The starting design was a helical minibinder of 84 residues, directed at the UPF0235 protein GYA65_16425 from Actinomycetota.

Target: MVRPHPNGAILAVRAVPGASAAKVVGLHGDELRIRVCSPPVDGRANEEIVKVLAAALGLRNRDVQLGSGHASRSKLLVVALPPAELLSRLQPWIGPERAPDR

Starting binder: ESELERKAKRIVKITNEVFMESDEEDSEEEYRRKLAKKMEKRGFPGVLAEDVMRVGDEAPSEEEFIVMLMRLIKEFEEKEGLNQ

The two are predicted to dock like this:
């Protein structure tokens, strides 16, 4: 999920479609699942991902950049934090697998 | 804008539609099949779907995605011309 990068860390995410607001869903497998409102190209989904992730991490949007996977469900982001700090800040979102809605 | 660029932008629209219609549990193979089917309905060879997905995995930006798609289309059309 998180790997070192010269400019900080690489975060693996999975974009999924949704009907409401973009949000960080949680860890699923080795990817952080992020629900988006828009398709990836022409392209608010990638901006939605950057924005929601930066807010969740307490970073500026410029501190989160798409590294690969522009039109893919699976994406790699470059985050301007050391890997250990990135994992620390992701703890609220890294938890048990989602339980079915109650 | 060129003919290749227009074709690439049409494929972009197709990829967006497939994403929004997809099930979050779709396997890579199921996703590829949905893409191929929609491409065929829009007049593109469904066989390109796997290459389109690979280009989408590799592209770091929308502009690069479009350029890479244009190259993919051009190479395919040149290959078809060689089979004449």

All structures and binding outcomes here were computed, with no measured affinities behind them.

The binder's first helix laid V12, N16, F19 and M20 along the target's S38–V41 loop. Binder D26, E28 and Y31 surrounded target R73, while the end of the third helix hydrogen-bonded to the target's G69–S72 loop. Each trial mutated the best design so far, called the parent.

## Trial 1

E28Y/Y31D/A59Q/S61L replaced two partners of target R73, the salt-bridging E28 and the neighbouring Y31 ring. Binder A59 had bonded to the backbone of target G69 and H70, and S61 had grazed H70. The variant likely lost heavily on binding and could not be placed reliably. Disrupting the R73 site was one plausible cause.

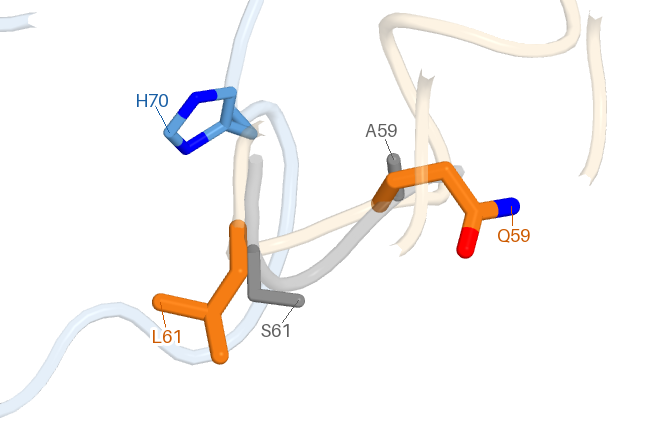
A59Q/S61L overlaid on the parent's pose near target H70, with old side chains gray, new ones orange and target residues blue. Here and below, any dashes link polar atoms that lie close in one sampled model; the text counts only contacts that most of the models share.

## Trial 2

E24G/E28L/Y31L/D57M changed the same R73 partners, plus E24, salt-bridged to target R33 and R35, and D57, hydrogen-bonded to target S72. Predicted binding was judged far worse, with no dependable pose. Removing three carboxylates probably suited this arginine-rich surface poorly.

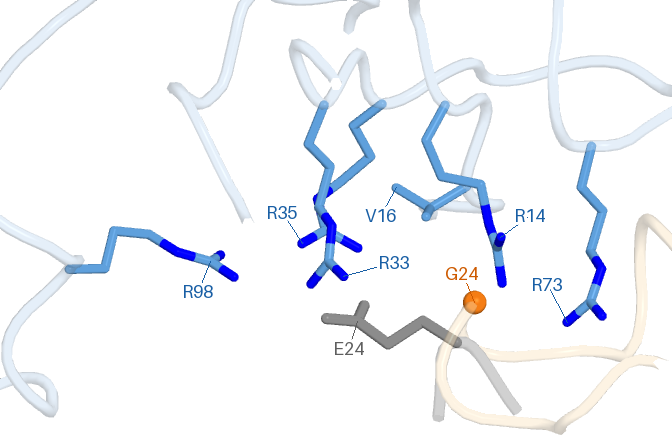
E24G overlaid on the parent's pose, with target V16, R33 and R35.

## Trial 3

In M20L/E24D/E62L/F65L, binder M20 had touched target S38 and P39, and E24 had paired with R33 and R35. On the fourth helix, E62 and F65 had both met target V41. The variant was predicted to lose affinity. Its placement was uncertain, and no single mutation could be blamed.

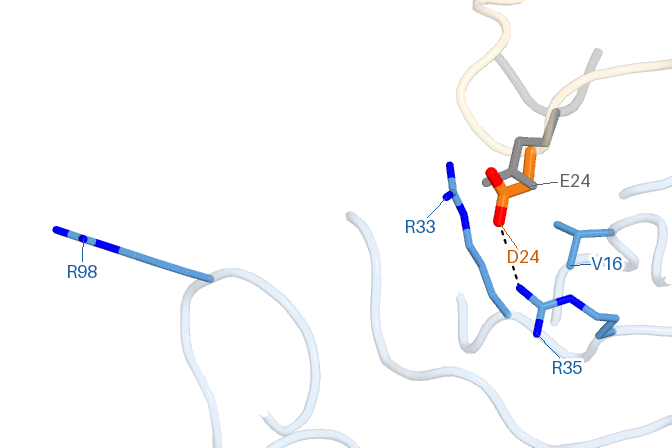
E24D with target V16, R33 and R35.

## Trial 4

F19Y/M20I/E25H/D57E altered binder F19, nestled among target A15, V16, P17 and V36, and M20, beside P39. Binder E25 had brushed target R33, and D57 had bonded to S72. The modelled interface became much weaker, without a reliable pose. A hydroxyl among nonpolar groups or an overlong acid may have contributed.

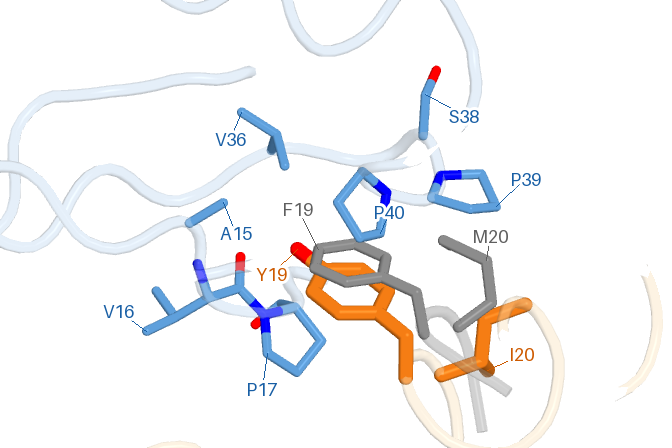
F19Y/M20I with target A15, P17, V36 and P39.

## Trial 5

F19M exchanged that first-helix ring, which also touched target P39, P40 and R73, for a flexible thioether. It was predicted to raise binding greatly, and the variant became the parent.

The binder shifted, bringing M19 against target A15 and K75, and T15 against target A71. Binder N16 traded its hydrogen bond to the backbone of target V41 for one to A45. Binder E24 lost its bridge to target R35, and G56 its bond to A71. The slimmer methionine probably let the whole helix settle better, although it touched less of the target itself.

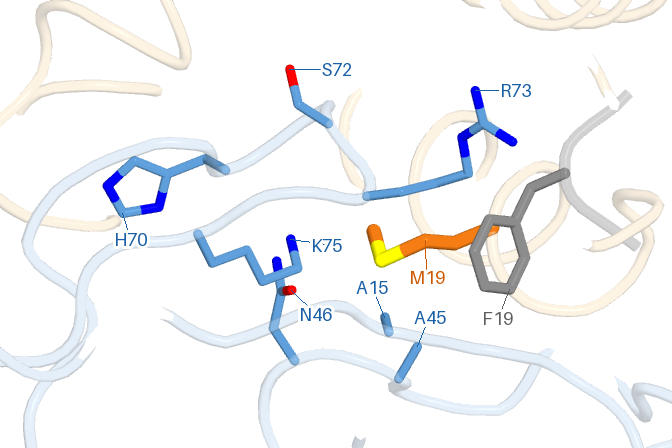
F19M with target A15, A45, R73 and K75.

## Trial 6

G56H added a side chain where the binder's third helix bonded, backbone to backbone, with target G69 and H70. According to the prediction, the variant bound far worse than the parent. No trustworthy pose emerged, suggesting that so close an approach left no room for a ring.

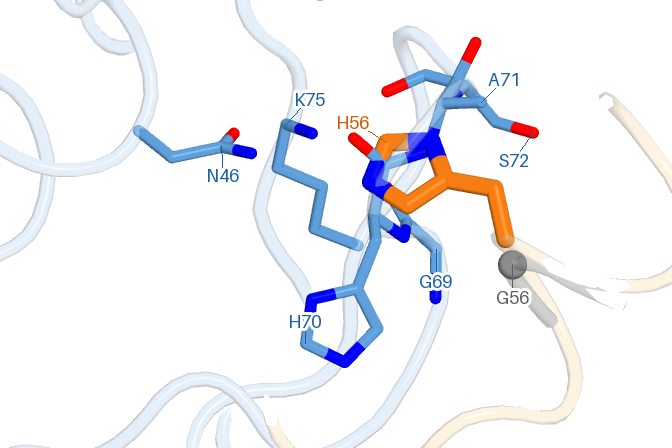
G56H overlaid on the parent's pose, with target G69, H70 and A71.

## Trial 7

D57L replaced a third-helix aspartate that bonded to target S72 and, through its backbone, to S68. It likely lost badly on binding, and its position was unresolved. Leucine resembles aspartate in shape, but its side chain cannot accept a hydrogen bond, which may explain the loss.

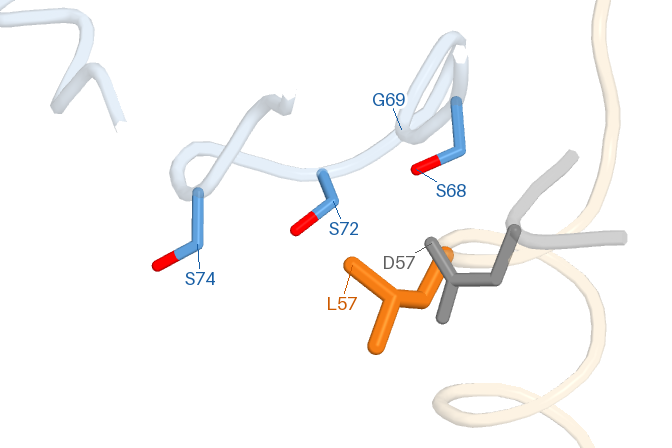
D57L with target S68 and S72.

## Trial 8

K13I changed a first-helix lysine that only skimmed target D42. Computed binding was judged about equivalent, so the parent stayed. I13 grazed target G43, and binder E17 gained contact with target P40. The lysine's charge apparently contributed little at this edge.

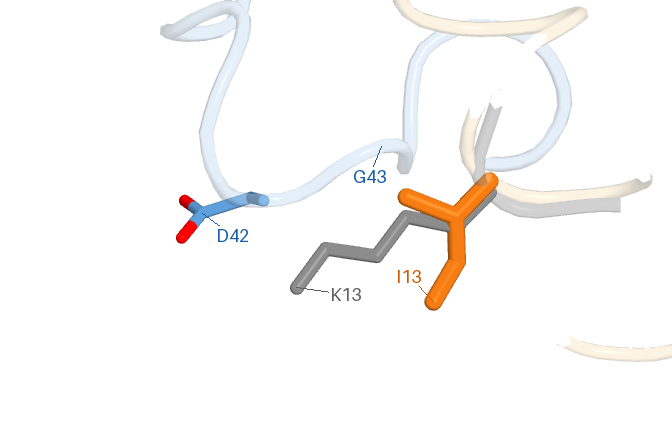
K13I with target D42 and G43.

## Trial 9

T15I/N16M/E24M/F65T removed binder N16, bonded to the backbone of target A45 and N46. Binder T15, E24 and F65 had contacted target A71, R33 and H70, respectively. The variant was expected to lose much of its affinity and had no clear pose. Methionine could not reproduce the amide's hydrogen bonds, one possible cause among several.

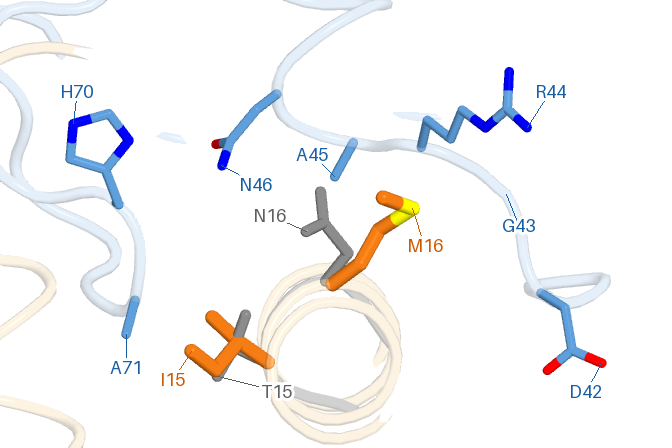
T15I/N16M overlaid on the parent's pose, with target A45, N46 and A71.

## Trial 10

E21D/E24D/A59G/F65S shortened four binder side chains. E21 had no lasting contact, E24 had met target V16 and R33, and A59 and F65 had engaged target H70. The predicted interface became far weaker and its geometry uncertain. A looser loop and a missing ring may together have released H70.

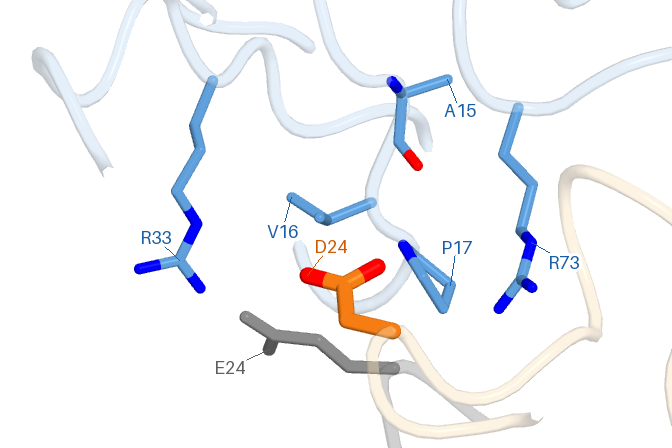
E24D overlaid on the parent's pose, with target V16 and R33.

## Trial 11

D26Q changed a binder loop residue whose backbone bonded to target R73. Introducing it lowered predicted binding sharply. That bond survived, but binder N16 lost its bonds to the backbone of target A45 and N46. The local contacts did not explain this, though aspartate may have shaped the loop and so helped position the first helix.

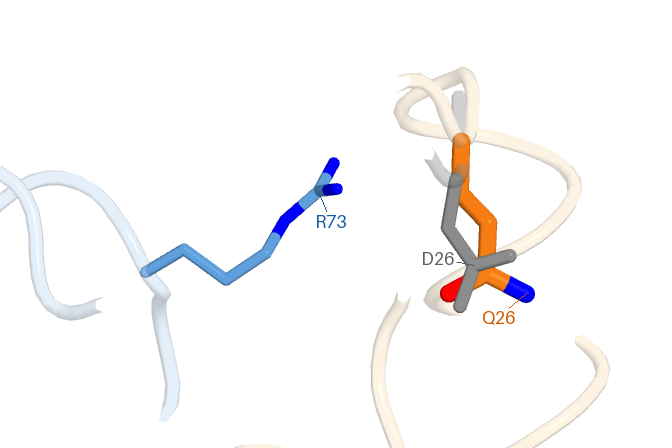
D26Q with target R73.

## Trial 12

M19W put a bulky indole where the binder's methionine met target A15 and K75. By prediction, it bound far worse than the parent, with no convincing placement. Together with the phenylalanine comparison, this suggested that large, rigid rings fitted the site poorly.

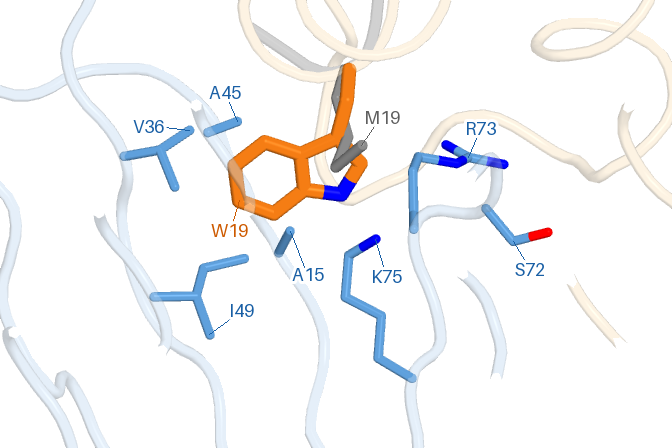
M19W overlaid on the parent's pose, with target A15, A45 and K75.

## Trial 13

E24W replaced the loop glutamate that lay against target V16 and paired with R33. It likely lost on binding by a wide margin. W24 kept the V16 contact without the salt bridge. Binder A59 lost its bond to target H70, although N16 gained one to target N46. Either lost charge or added bulk could have been responsible.

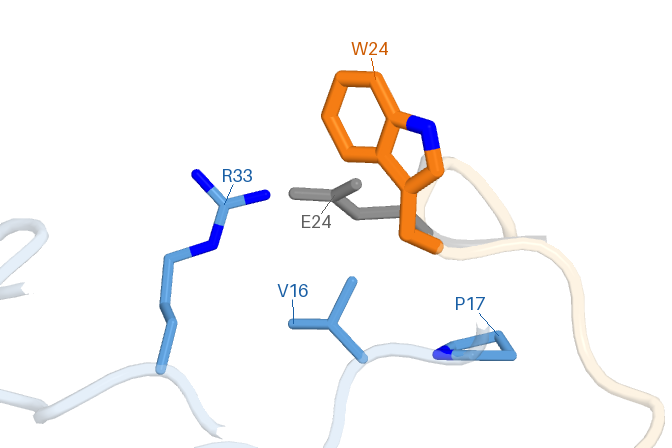
E24W with target V16, P17 and R33.

## Trial 14

M20E/D26E/Y31F/F65A put a charge where binder M20 rested against target V36, C37, P40 and A45. Binder D26 and Y31 had held target R73, and F65 had touched H70. Modelled binding was judged far worse, and no pose was secure. Placing a carboxylate in a largely nonpolar patch was probably costly, but its effect was not isolated.

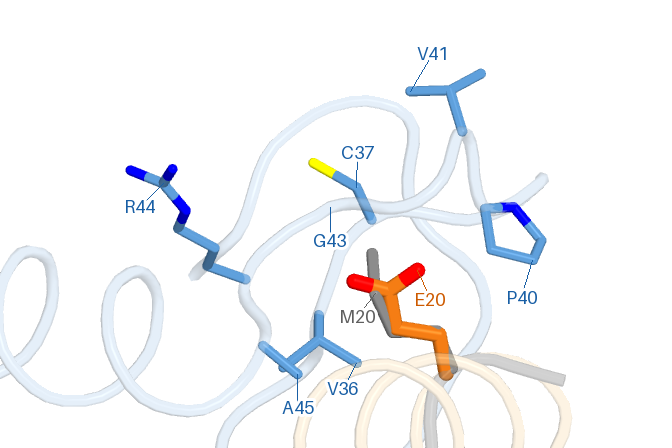
M20E overlaid on the parent's pose, with target V36, C37, P40 and A45.

## Trial 15

K13R/E17D/E21F/V47Q changed peripheral positions on the binder's first and third helices. K13 had brushed target D42, and the others had no persistent contact. The variant gained predicted affinity and became the parent, carrying all four mutations alongside F19M.

D17 now hydrogen-bonded to the backbone of target G43, and R13 lightly touched D42 and G43. Binder F21 and Q47 still lacked stable target contacts. The shorter acid may have been better placed to meet the target loop, but the gain belonged to the set.

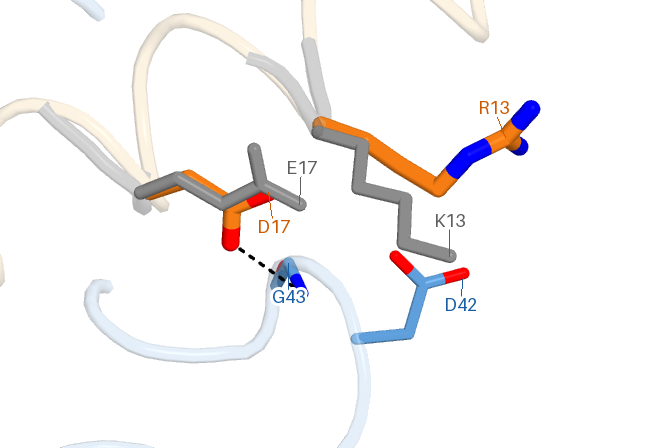
K13R/E17D with target D42 and G43.

## Trial 16

E24R reversed the charge of the binder residue beside target V16 and R33. According to the prediction, it bound much like the parent, which was retained. R24 touched target P17 and sat near the like-charged R33. The salt bridge therefore seemed dispensable.

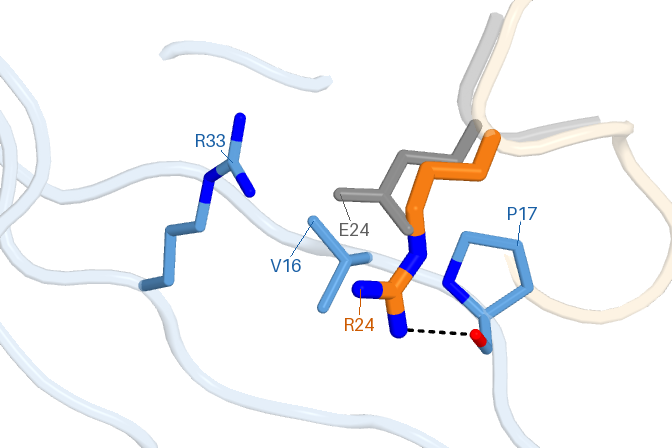
E24R with target V16, P17 and R33.

## Trial 17

Y31S removed the second-helix ring lying against target R73. It likely lost heavily on binding, leaving no credible pose. An aromatic ring can support arginine's long chain and flat charged end, and serine was probably too small to substitute.

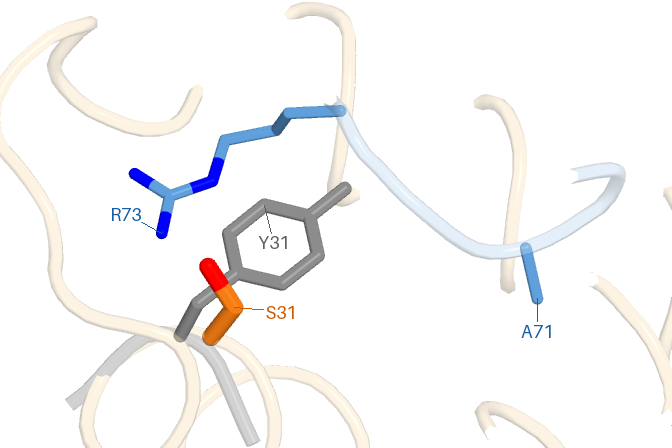
Y31S overlaid on the parent's pose, with target A71 and R73.

## Trial 18

D57L, now in the newer parent, again replaced the binder's link to target S68 and S72. Computed binding was judged far worse, and the binder could not be positioned reliably. The repeat strengthened the inference that this site needed a hydrogen-bond acceptor.

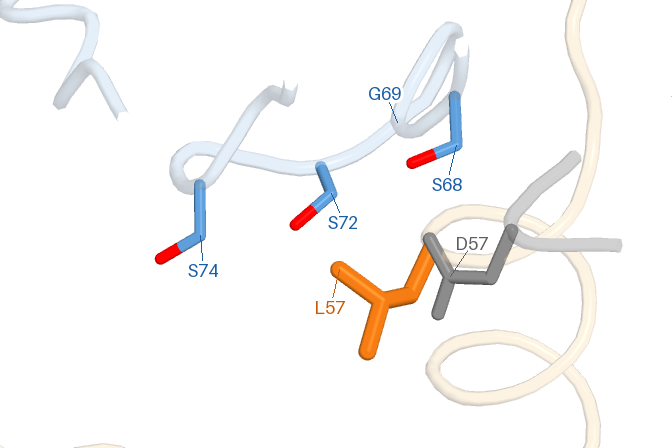
D57L with target S68, G69 and S72.

## Trial 19

E24L made the binder's partner of target V16 and R33 nonpolar. The variant roughly kept its predicted affinity and was not carried forward. L24 retained contact with V16 without a salt bridge. Since leucine and arginine were both tolerated, tryptophan's loss probably reflected its rigid bulk, although it was tested in an earlier parent.

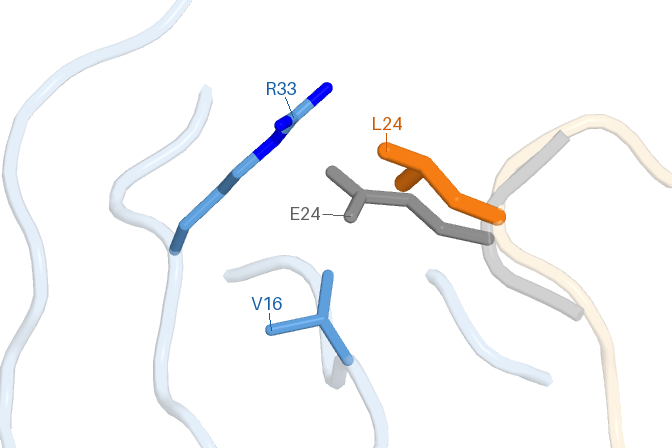
E24L with target V16 and R33.

## The design and its interface

The best design came from trial 15 and carried K13R/E17D/F19M/E21F/V47Q. It was predicted to bind far better than the start, through a confidently modelled interface.

Final binder: ESELERKAKRIVRITNDVMMFSDEEDSEEEYRRKLAKKMEKRGFPGQLAEDVMRVGDEAPSEEEFIVMLMRLIKEFEEKEGLNQ

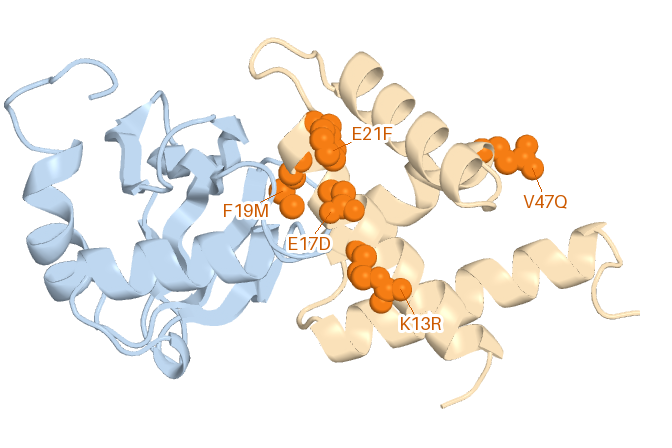
The final complex, with the target pale blue, the binder pale orange and side chains that differ from the start as orange spheres.

On the binder's first helix, the predictions favored flexible methionine over a large ring at position 19, which ended up against target A45 and K75. Nearby, nonpolar M20 covered target V36 and C37, while the short, polar N16 and D17 bonded to the backbone of target G43, A45 and N46. These three positions were only ever mutated in combinations, as were acidic E28, paired with target R14 and R73, and aromatic F65, against target H70, so their preferences were less certain.

Single mutations gave firmer support to keeping a tiny G56 against target G69 and H70, a hydrogen-bonding D57 at S72, and both an aromatic Y31 and the loop's D26 beside R73. Binder positions 13 and 24 allowed more freedom. Overall, the predictions favored close backbone contact and a well-supported target R73, and disfavored bulky rings at binder positions 19, 24 and 56, a nonpolar residue at 57 and a small one at 31.